The binder covers one face of a helix on an antibiotic biosynthesis monooxygenase from Nocardiopsis, along with the neighbouring strands and loops. The surface mixes charged and amide side chains along the helix with a hydrophobic patch where helix and strands meet.

Target sequence: MAAETTTQRFAYVLTLQFPMGGMNHFISEATGILDVPTGHSRHVVYQEIRQSMINQAHRQGPAGPPSTIFFDLAPDTL

Starting antibody Fv: VH: QVQLVQSGAEVKKPGASVKVSCKASGYYLEDYNLNWVRQATGQGLEWMGGMDPEDGATGYAQKFQGRVTMTTNTAISTAYMELSSLRSEDTAVYYCVRVQYEPEGRRLHLSLDPWGQGTLVTVSS VL: QSVLTQPPSASGTPGQRVTISCSGSSSNIGRHSVSWYQQLPGTAPKLLIYSNNKRPSGVPDRFSGSKSGTSASLAIGGLQSEDEADYYCAAEDSSSPAYQVFGGGTRLTVL

The two are predicted to dock like this:
Amino acid sequence: MAAETTTQRFAYVLTLQFPMGGMNHFISEATGILDVPTGHSRHVVYQEIRQSMINQAHRQGPAGPPSTIFFDLAPDTL
Amino acid sequence: QVQLVQSGAEVKKPGASVKVSCKASGYYLEDYNLNWVRQATGQGLEWMGGMDPEDGATGYAQKFQGRVTMTTNTAISTAYMELSSLRSEDTAVYYCVRVQYEPEGRRLHLSLDPWGQGTLVTVSS
Amino acid sequence: QSVLTQPPSASGTPGQRVTISCSGSSSNIGRHSVSWYQQLPGTAPKLLIYSNNKRPSGVPDRFSGSKSGTSASLAIGGLQSEDEADYYCAAEDSSSPAYQVFGGGTRLTVL
């Protein structure tokens, strides 16, 4: 047995809409591949990706709480 | 300026409970997870647990399971940690701290920033 | 007992380079990044290094981090008297969800 099958590879897309004040908004999208621990919750992964995008937005300027436009997390296999 | 400001020092007797507050400013509390970490005098840092203020989900260190409750009131940007059945070994400084995630490679990497100023809880008879 | 192992103390003179080690396991440092925290006397910890080797804004470049296998290292070059503090490594641990582990801390003395 390999030293525990402790991660599984997933491809993700998360698209968030950030308010900028007034009627203005900007769209941020993250895509990538993650090695996710076996048994890790899809919801937990979503929250972690979302929080990382919020943190990135804060580094670049003011950002309010975003709305989720699209989320996909699926095994990186065909 | 992002900061966490905690309630003041407390003196408690064994068997009592304490509830420490942590007020966030400069960011929306519901946007980040929050951890609680304590430090006994002259000792290292000990993770107590964390919570997601958006939906109230919590995870506690096994050592504190059954004695700790972490809650929030996002309307006033404030988180709370309550520890019950206090003992003298619970004497420590209690910190709230914001959790951050950063992507690198195929992992999301966690760090803790900012920290609250700490709340000294003294348990003595 | 701390889950991550650090030397309890370290020392150096101004201008020298000091290295602080942090030893963990495959469930923490082996699969998760390391962060480092500086705690000046009487203050809260402050983030010093994240994602193994990255510095937040405001942290001087004489602080650097590295990771290899299940171990990590903090290096402080050009040692200054204000670097006298306690230093903690930290990582997630996969033995339970959201679990965080810390080193026991290293007290750095500047002679």

All structures and binding outcomes here come from a structure prediction model, not from measurement. Binder residues are marked HC (heavy chain) or LC (light chain) and numbered sequentially along each chain; unmarked residues are the target's.

At the start, the first two HC loops meet the helix around Gln47, Gln51 and Ile54, while the third reaches across to the strand at Asp35. Each variant is built on and compared with the template, the best design so far.

HC Pro103→Ile replaces a proline in the third HC loop that only grazes Ser52. Predicted affinity rises, and the variant becomes the template. The isoleucine lies against Tyr12, Ile49 and Ser52, while HC Leu108 gives up Ile49. The larger nonpolar side chain probably covers a hydrophobic patch that proline cannot reach.

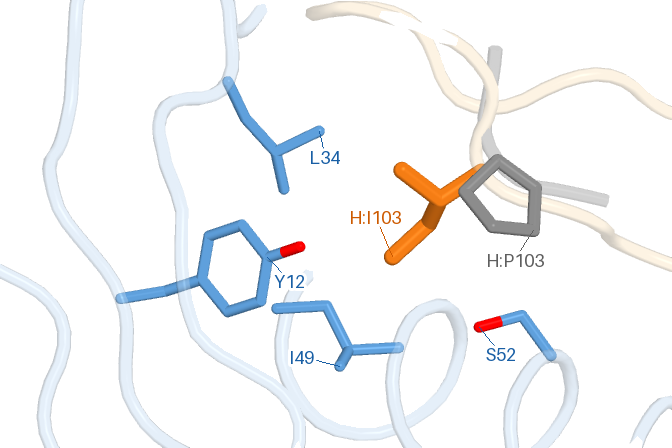
HC Pro103→Ile, with the old side chain gray, the new one orange, and target residues Tyr12, Leu34, Ile49 and Ser52 blue. The close-ups each come from a single predicted structure, whose polar contacts are dashed; the discussion ignores those that don't recur across predictions.

HC Tyr101→Pro/HC Ile103→Val shortens that isoleucine and removes a ring resting on Glu48, Gln51 and Ser52. The variant scores far below the template. Proline loses Ser52 and valine loses Tyr12. Reduced packing and a constrained backbone are both plausible causes, but the mutations cannot be separated.

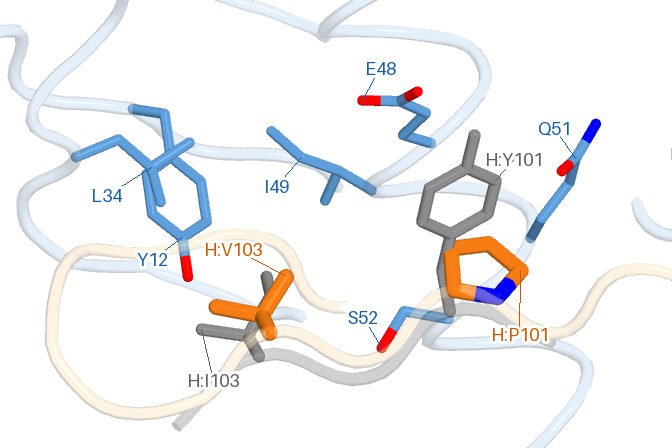
HC Tyr101→Pro/HC Ile103→Val near Tyr12, Glu48, Ile49, Gln51 and Ser52.

HC Tyr32→Asp/HC Glu54→Arg/HC Tyr101→Ser changes a tyrosine on Ile54 and Asn55, a glutamate skirting Gln47 and Arg50, and the ring over Gln51. The modelled interaction gets much weaker. The binder cannot be placed reliably, so new contacts are unknown; losing both aromatic surfaces may be responsible.

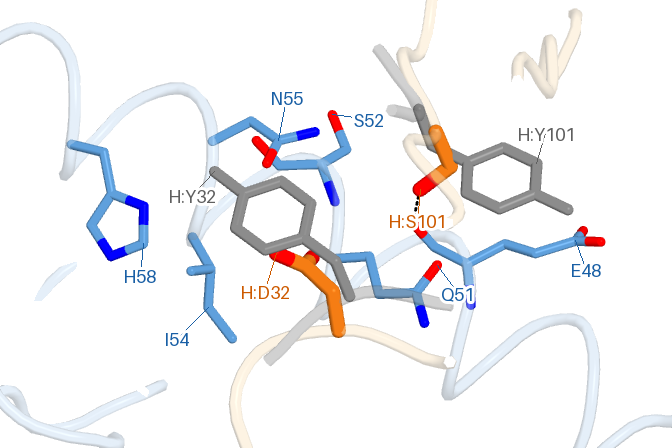
HC Tyr101→Ser/HC Tyr32→Asp with Glu48, Gln51, Ile54 and Asn55.

HC Tyr28→His/HC Tyr32→Phe/HC Gly105→Val alters a ring on Gly64 and Pro65, the tyrosine hydrogen-bonded to Asn55, and a glycine brushing Ile33. Predicted affinity falls. Histidine retains only Pro65, phenylalanine packs without the hydrogen bond, and valine finds no stable partner. Any of these could contribute.

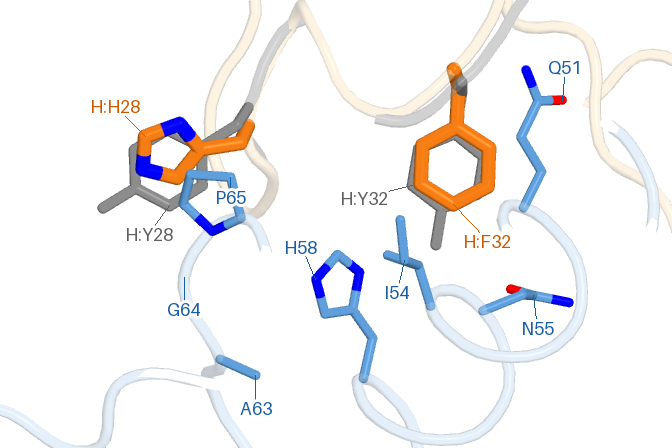
HC Tyr32→Phe/HC Tyr28→His beside Ile54, Asn55, His58, Gly64 and Pro65.

HC Ala57→Ser/HC Tyr101→Phe pairs a position lacking steady target contact with the ring on Glu48, Gln51 and Ser52. This variant scores above the template and replaces it. Phenylalanine keeps the same neighbours and serine gains none. The tyrosine hydroxyl seems dispensable, though the contacts do not explain the gain.

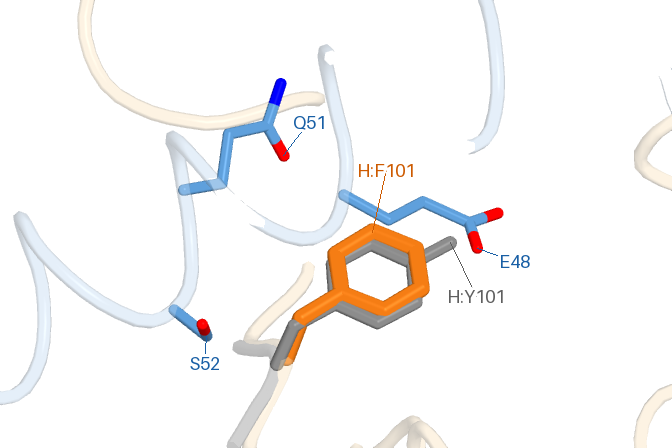
HC Tyr101→Phe against Glu48, Gln51 and Ser52.

HC Asp31→Asn/HC Arg106→Asn neutralizes an aspartate on Ile54 and Pro65 and an arginine that lies along the strand, salt-bridged to Asp35 but close to Arg9. The pair is predicted to be tolerated, with no real gain, so the template stays. HC Asn31 bonds to the Ala63 backbone, and HC Asn106 preserves a backbone hydrogen bond with Asp35. Gains and losses may cancel.

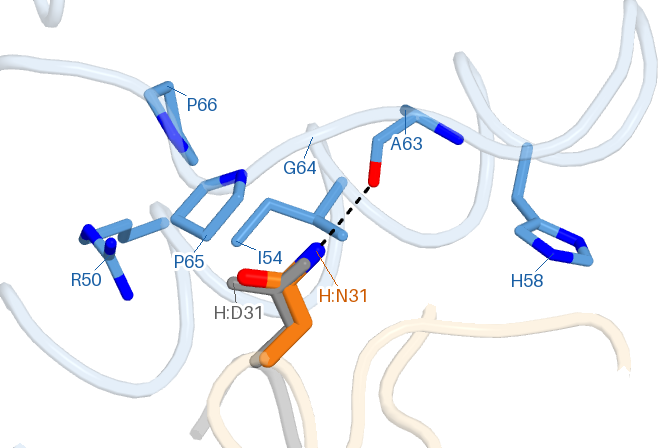
HC Asp31→Asn among Arg50, Ile54, Ala63 and Pro65.

HC Glu54→Tyr/HC Arg106→Gly removes side chains that form salt bridges with Arg50 and Asp35, respectively. The modelled interaction gets weaker. Tyrosine leans on Arg50, glycine keeps only the backbone bond, and HC Asp52 loses its bond to Gln47. Less strand packing and a looser loop may both matter.

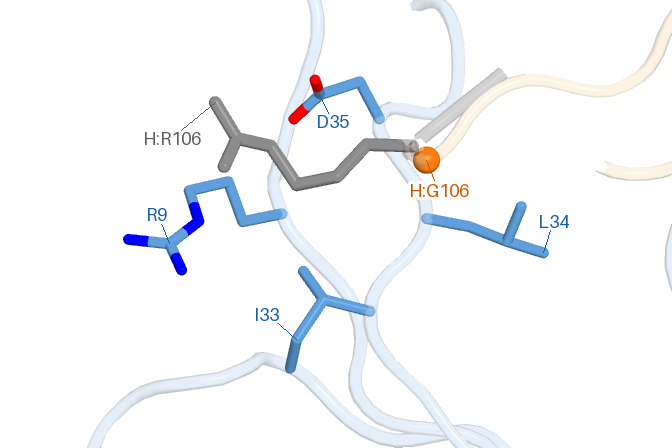
HC Arg106→Gly beside Arg9, Ile33, Leu34 and Asp35.

HC Arg106→Thr/LC Arg31→Gln/LC Glu92→Arg changes the arginine near Arg9, another resting on Thr6, and a glutamate close to Glu48. The combination is predicted to be advantageous and is carried forward. Threonine packs against Ile33 and Leu34 and bonds to Asp35 through both backbone and side chain. LC Arg92 forms a salt bridge with Glu48, while LC Gln31 makes only glancing contact. Relief of like-charge repulsion is a likely reason, though no mutation is isolated.

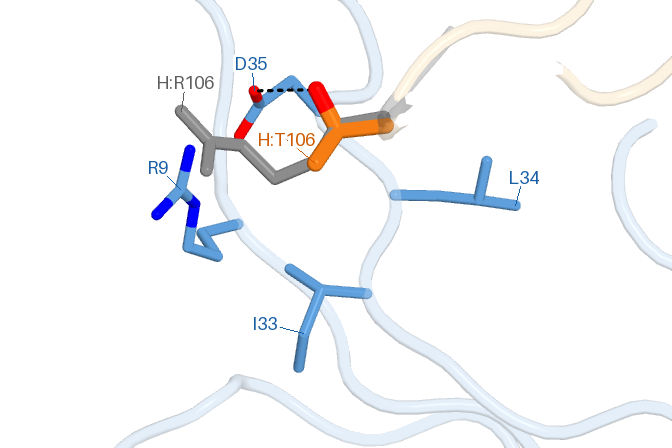
HC Arg106→Thr with Arg9, Ile33, Leu34 and Asp35.

HC Asn33→Asp puts a charge on a residue that hydrogen-bonds to Gln51 through side chain and backbone. The variant scores below the template. Both bonds persist, so the contacts give no explanation; stripping water from a carboxylate may cost more than it does for an amide.

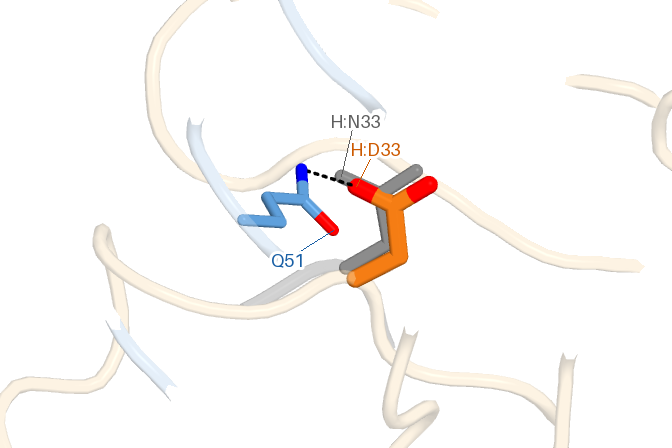
HC Asn33→Asp facing Gln51.

HC Tyr28→Phe takes the hydroxyl off the ring lying on Gly64 and Pro65. Predicted affinity is essentially unchanged, and the template keeps its tyrosine. Both contacts survive, suggesting that the ring does the work here.

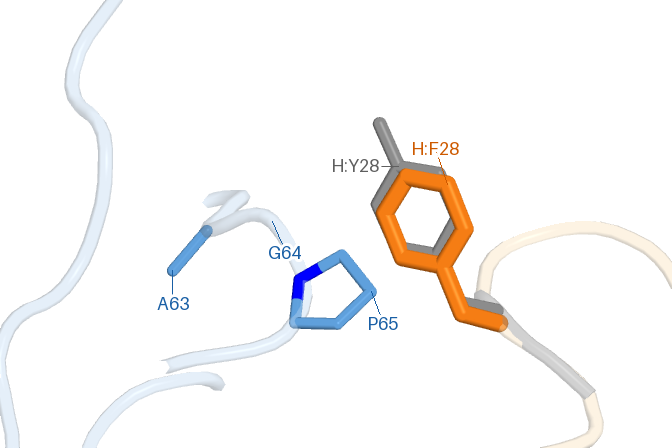
HC Tyr28→Phe next to Ala63, Gly64 and Pro65.

HC Glu102→Asp/HC Ile103→Glu/LC Gln31→Arg shortens the salt-bridge partner of Arg59, charges the position on Tyr12 and Ile49, and reverts a glutamine grazing Thr5. The set is predicted to be damaging. Aspartate keeps the bridge and arginine meets Thr5. HC Glu103 bonds to Tyr12 but leaves Ile49 and Ser52, and its charge is probably a poor match for this hydrophobic patch.

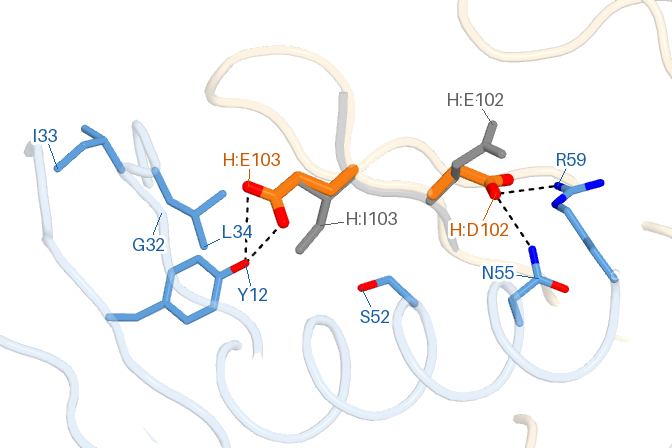
HC Ile103→Glu/HC Glu102→Asp near Tyr12, Leu34, Ser52, Asn55 and Arg59.

HC Tyr32→Val/HC Asp55→Asn/HC Arg98→Lys replaces the ring on Ile54 and Asn55, an aspartate at the fringe of His43 and Gln47, and an arginine just reaching Asn55. Predicted affinity falls. Lysine bonds to Asn55 and asparagine stays peripheral, but valine loses the ring's contacts and HC Asn33 loses its bonds to Gln51. Those losses likely outweigh the new bonds.

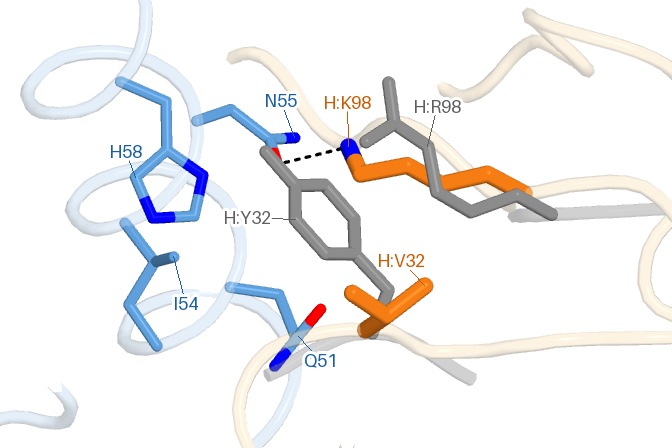
HC Tyr32→Val/HC Arg98→Lys with Gln51, Ile54, Asn55 and His58.

HC Phe101→Arg exchanges the ring on Glu48, Gln51 and Ser52 for a flexible cation. The modelled interaction gets weaker. Arginine keeps those neighbours and adds a Glu48 salt bridge and a Gln51 hydrogen bond, while HC Asn33 loses its backbone bond. The added polar contacts apparently cannot replace a nonpolar ring.

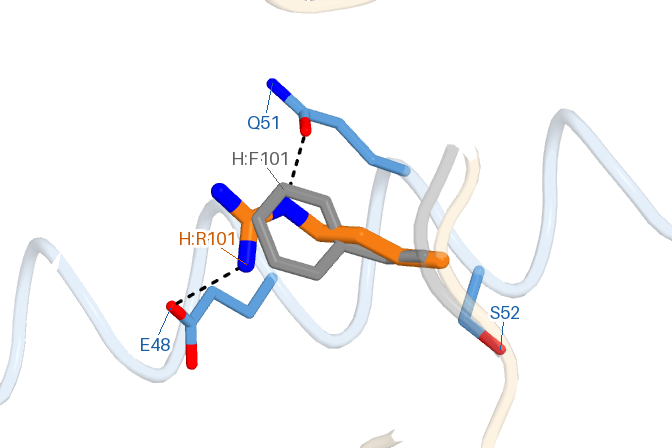
HC Phe101→Arg against Glu48, Gln51 and Ser52.

HC Leu108→Arg introduces the same cation where leucine touches Leu34 and Glu48. Predicted affinity falls sharply. Arginine pairs with Glu48 and bonds to His40, but HC Ile103 loses Tyr12. A bulky charge here probably disturbs the adjacent hydrophobic packing.

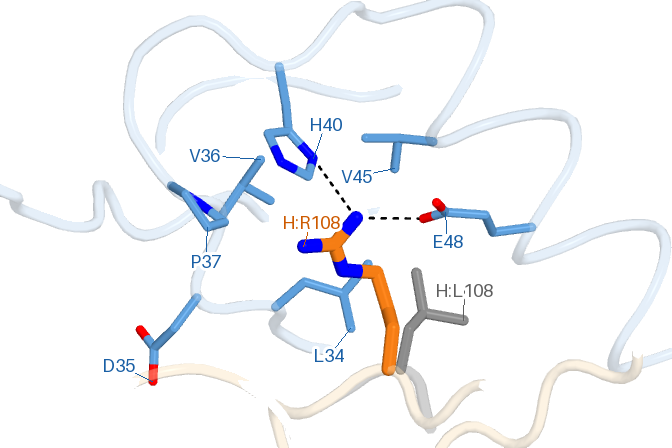
HC Leu108→Arg among Leu34, His40, Val45 and Glu48.

HC Glu54→Tyr/HC Phe101→His changes a glutamate now only skimming Arg50 and the ring over Gln51. The variant scores below the template. Tyrosine rests on Gln47 and Arg50, and histidine bonds to Gln51 and Asn55, but HC Asn33 and HC Asp52 each lose a hydrogen bond. A preference for a nonpolar ring at HC 101 would fit, although the tyrosine may share the blame.

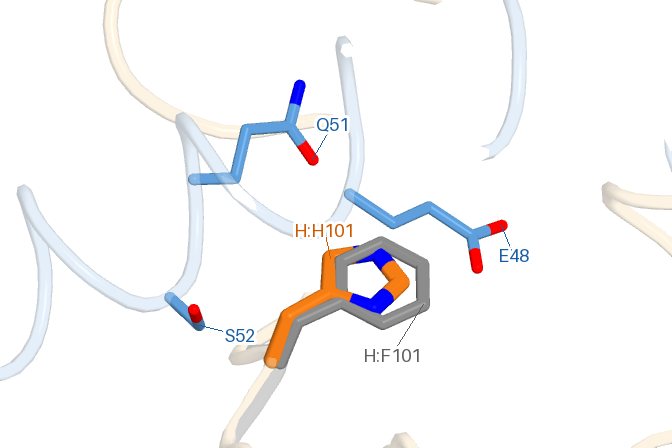
HC Phe101→His beside Glu48, Gln51 and Ser52.

HC Tyr27→Leu replaces a ring that scarcely reaches His58. The mutation is predicted to be damaging. Leucine makes no lasting contact, HC Tyr32 lets go of Asn55, and HC Asn33 loses its backbone bond to Gln51. The original tyrosine may therefore support the shape of the first HC loop.

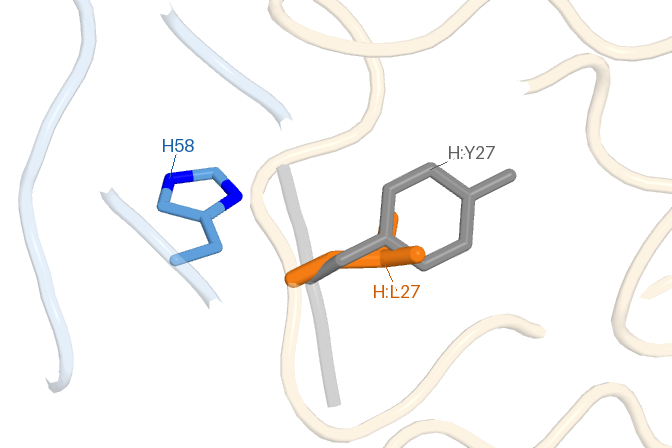
HC Tyr27→Leu near His58.

HC Leu108→Ile/LC His32→Tyr reshapes the side chain on Leu34 and Glu48 and enlarges one grazing Pro37. The modelled interaction gets stronger, and both mutations are kept. Each position retains its partners. Elsewhere, HC Asp31 gains a salt bridge with Arg50, HC Arg107 meets Asp35 and LC Ser94 bonds to Thr5, while HC Glu30 and HC Asp52 lose contacts. A subtle resettling of the interface may explain the gain, with neither mutation singled out.

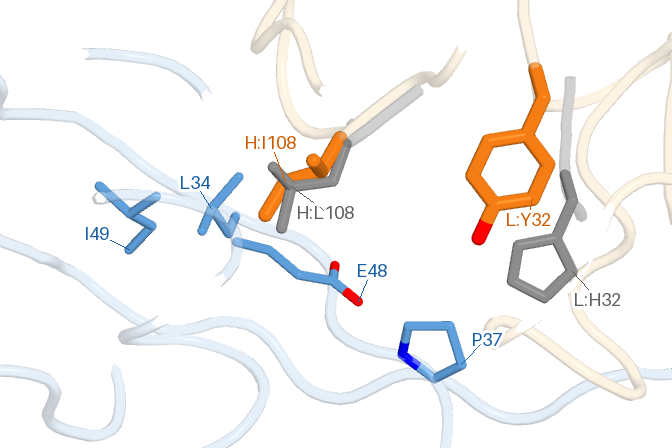
HC Leu108→Ile/LC His32→Tyr with Leu34, Pro37, Glu48 and Ile49.

This variant is the best overall, scoring far above the starting design with a confidently predicted interface. It carries HC Ala57→Ser/HC Tyr101→Phe/HC Pro103→Ile/HC Arg106→Thr/HC Leu108→Ile/LC Arg31→Gln/LC His32→Tyr/LC Glu92→Arg.

Final sequence: VH: QVQLVQSGAEVKKPGASVKVSCKASGYYLEDYNLNWVRQATGQGLEWMGGMDPEDGSTGYAQKFQGRVTMTTNTAISTAYMELSSLRSEDTAVYYCVRVQFEIEGTRIHLSLDPWGQGTLVTVSS VL: QSVLTQPPSASGTPGQRVTISCSGSSSNIGQYSVSWYQQLPGTAPKLLIYSNNKRPSGVPDRFSGSKSGTSASLAIGGLQSEDEADYYCAARDSSSPAYQVFGGGTRLTVL

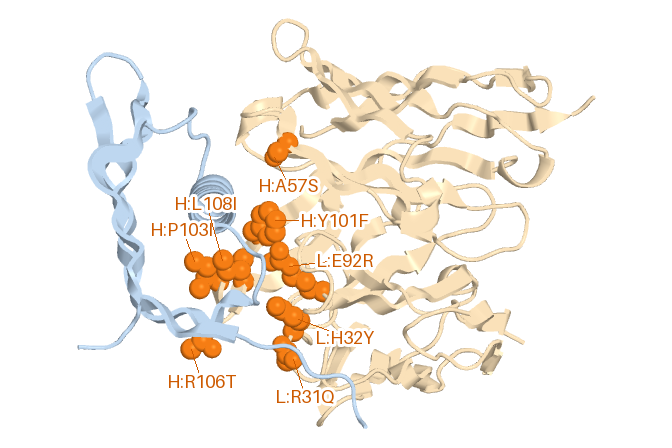
The final complex, with the target pale blue, the binder pale orange, and side chains that differ from the start as orange spheres.

Against this target, the predictions favor nonpolar packing from the third HC loop: phenylalanine at HC 101 over Glu48, Gln51 and Ser52, isoleucine at HC 103 against Tyr12 and Ile49, and a branched aliphatic residue at HC 108 on Leu34. Only the gain at HC 103 is shown by a single mutation. In the first HC loop, they favor tyrosine or phenylalanine at HC 28 on Pro65, tyrosine at HC 32 on Ile54 and Asn55, a neutral amide at HC 33 for Gln51, and the apparently supporting HC Tyr27.

Around that core, the favored design combines threonine at HC 106, bonded to Asp35, with a positive charge at LC 92 facing Glu48. Reaching Glu48 with arginine from HC 101 or HC 108 lowers predicted affinity even though the salt bridge forms. The predictions likewise argue against an acid at HC 33 and, less directly, against an acid at HC 103 or small residues in place of the rings at HC 32 and HC 101.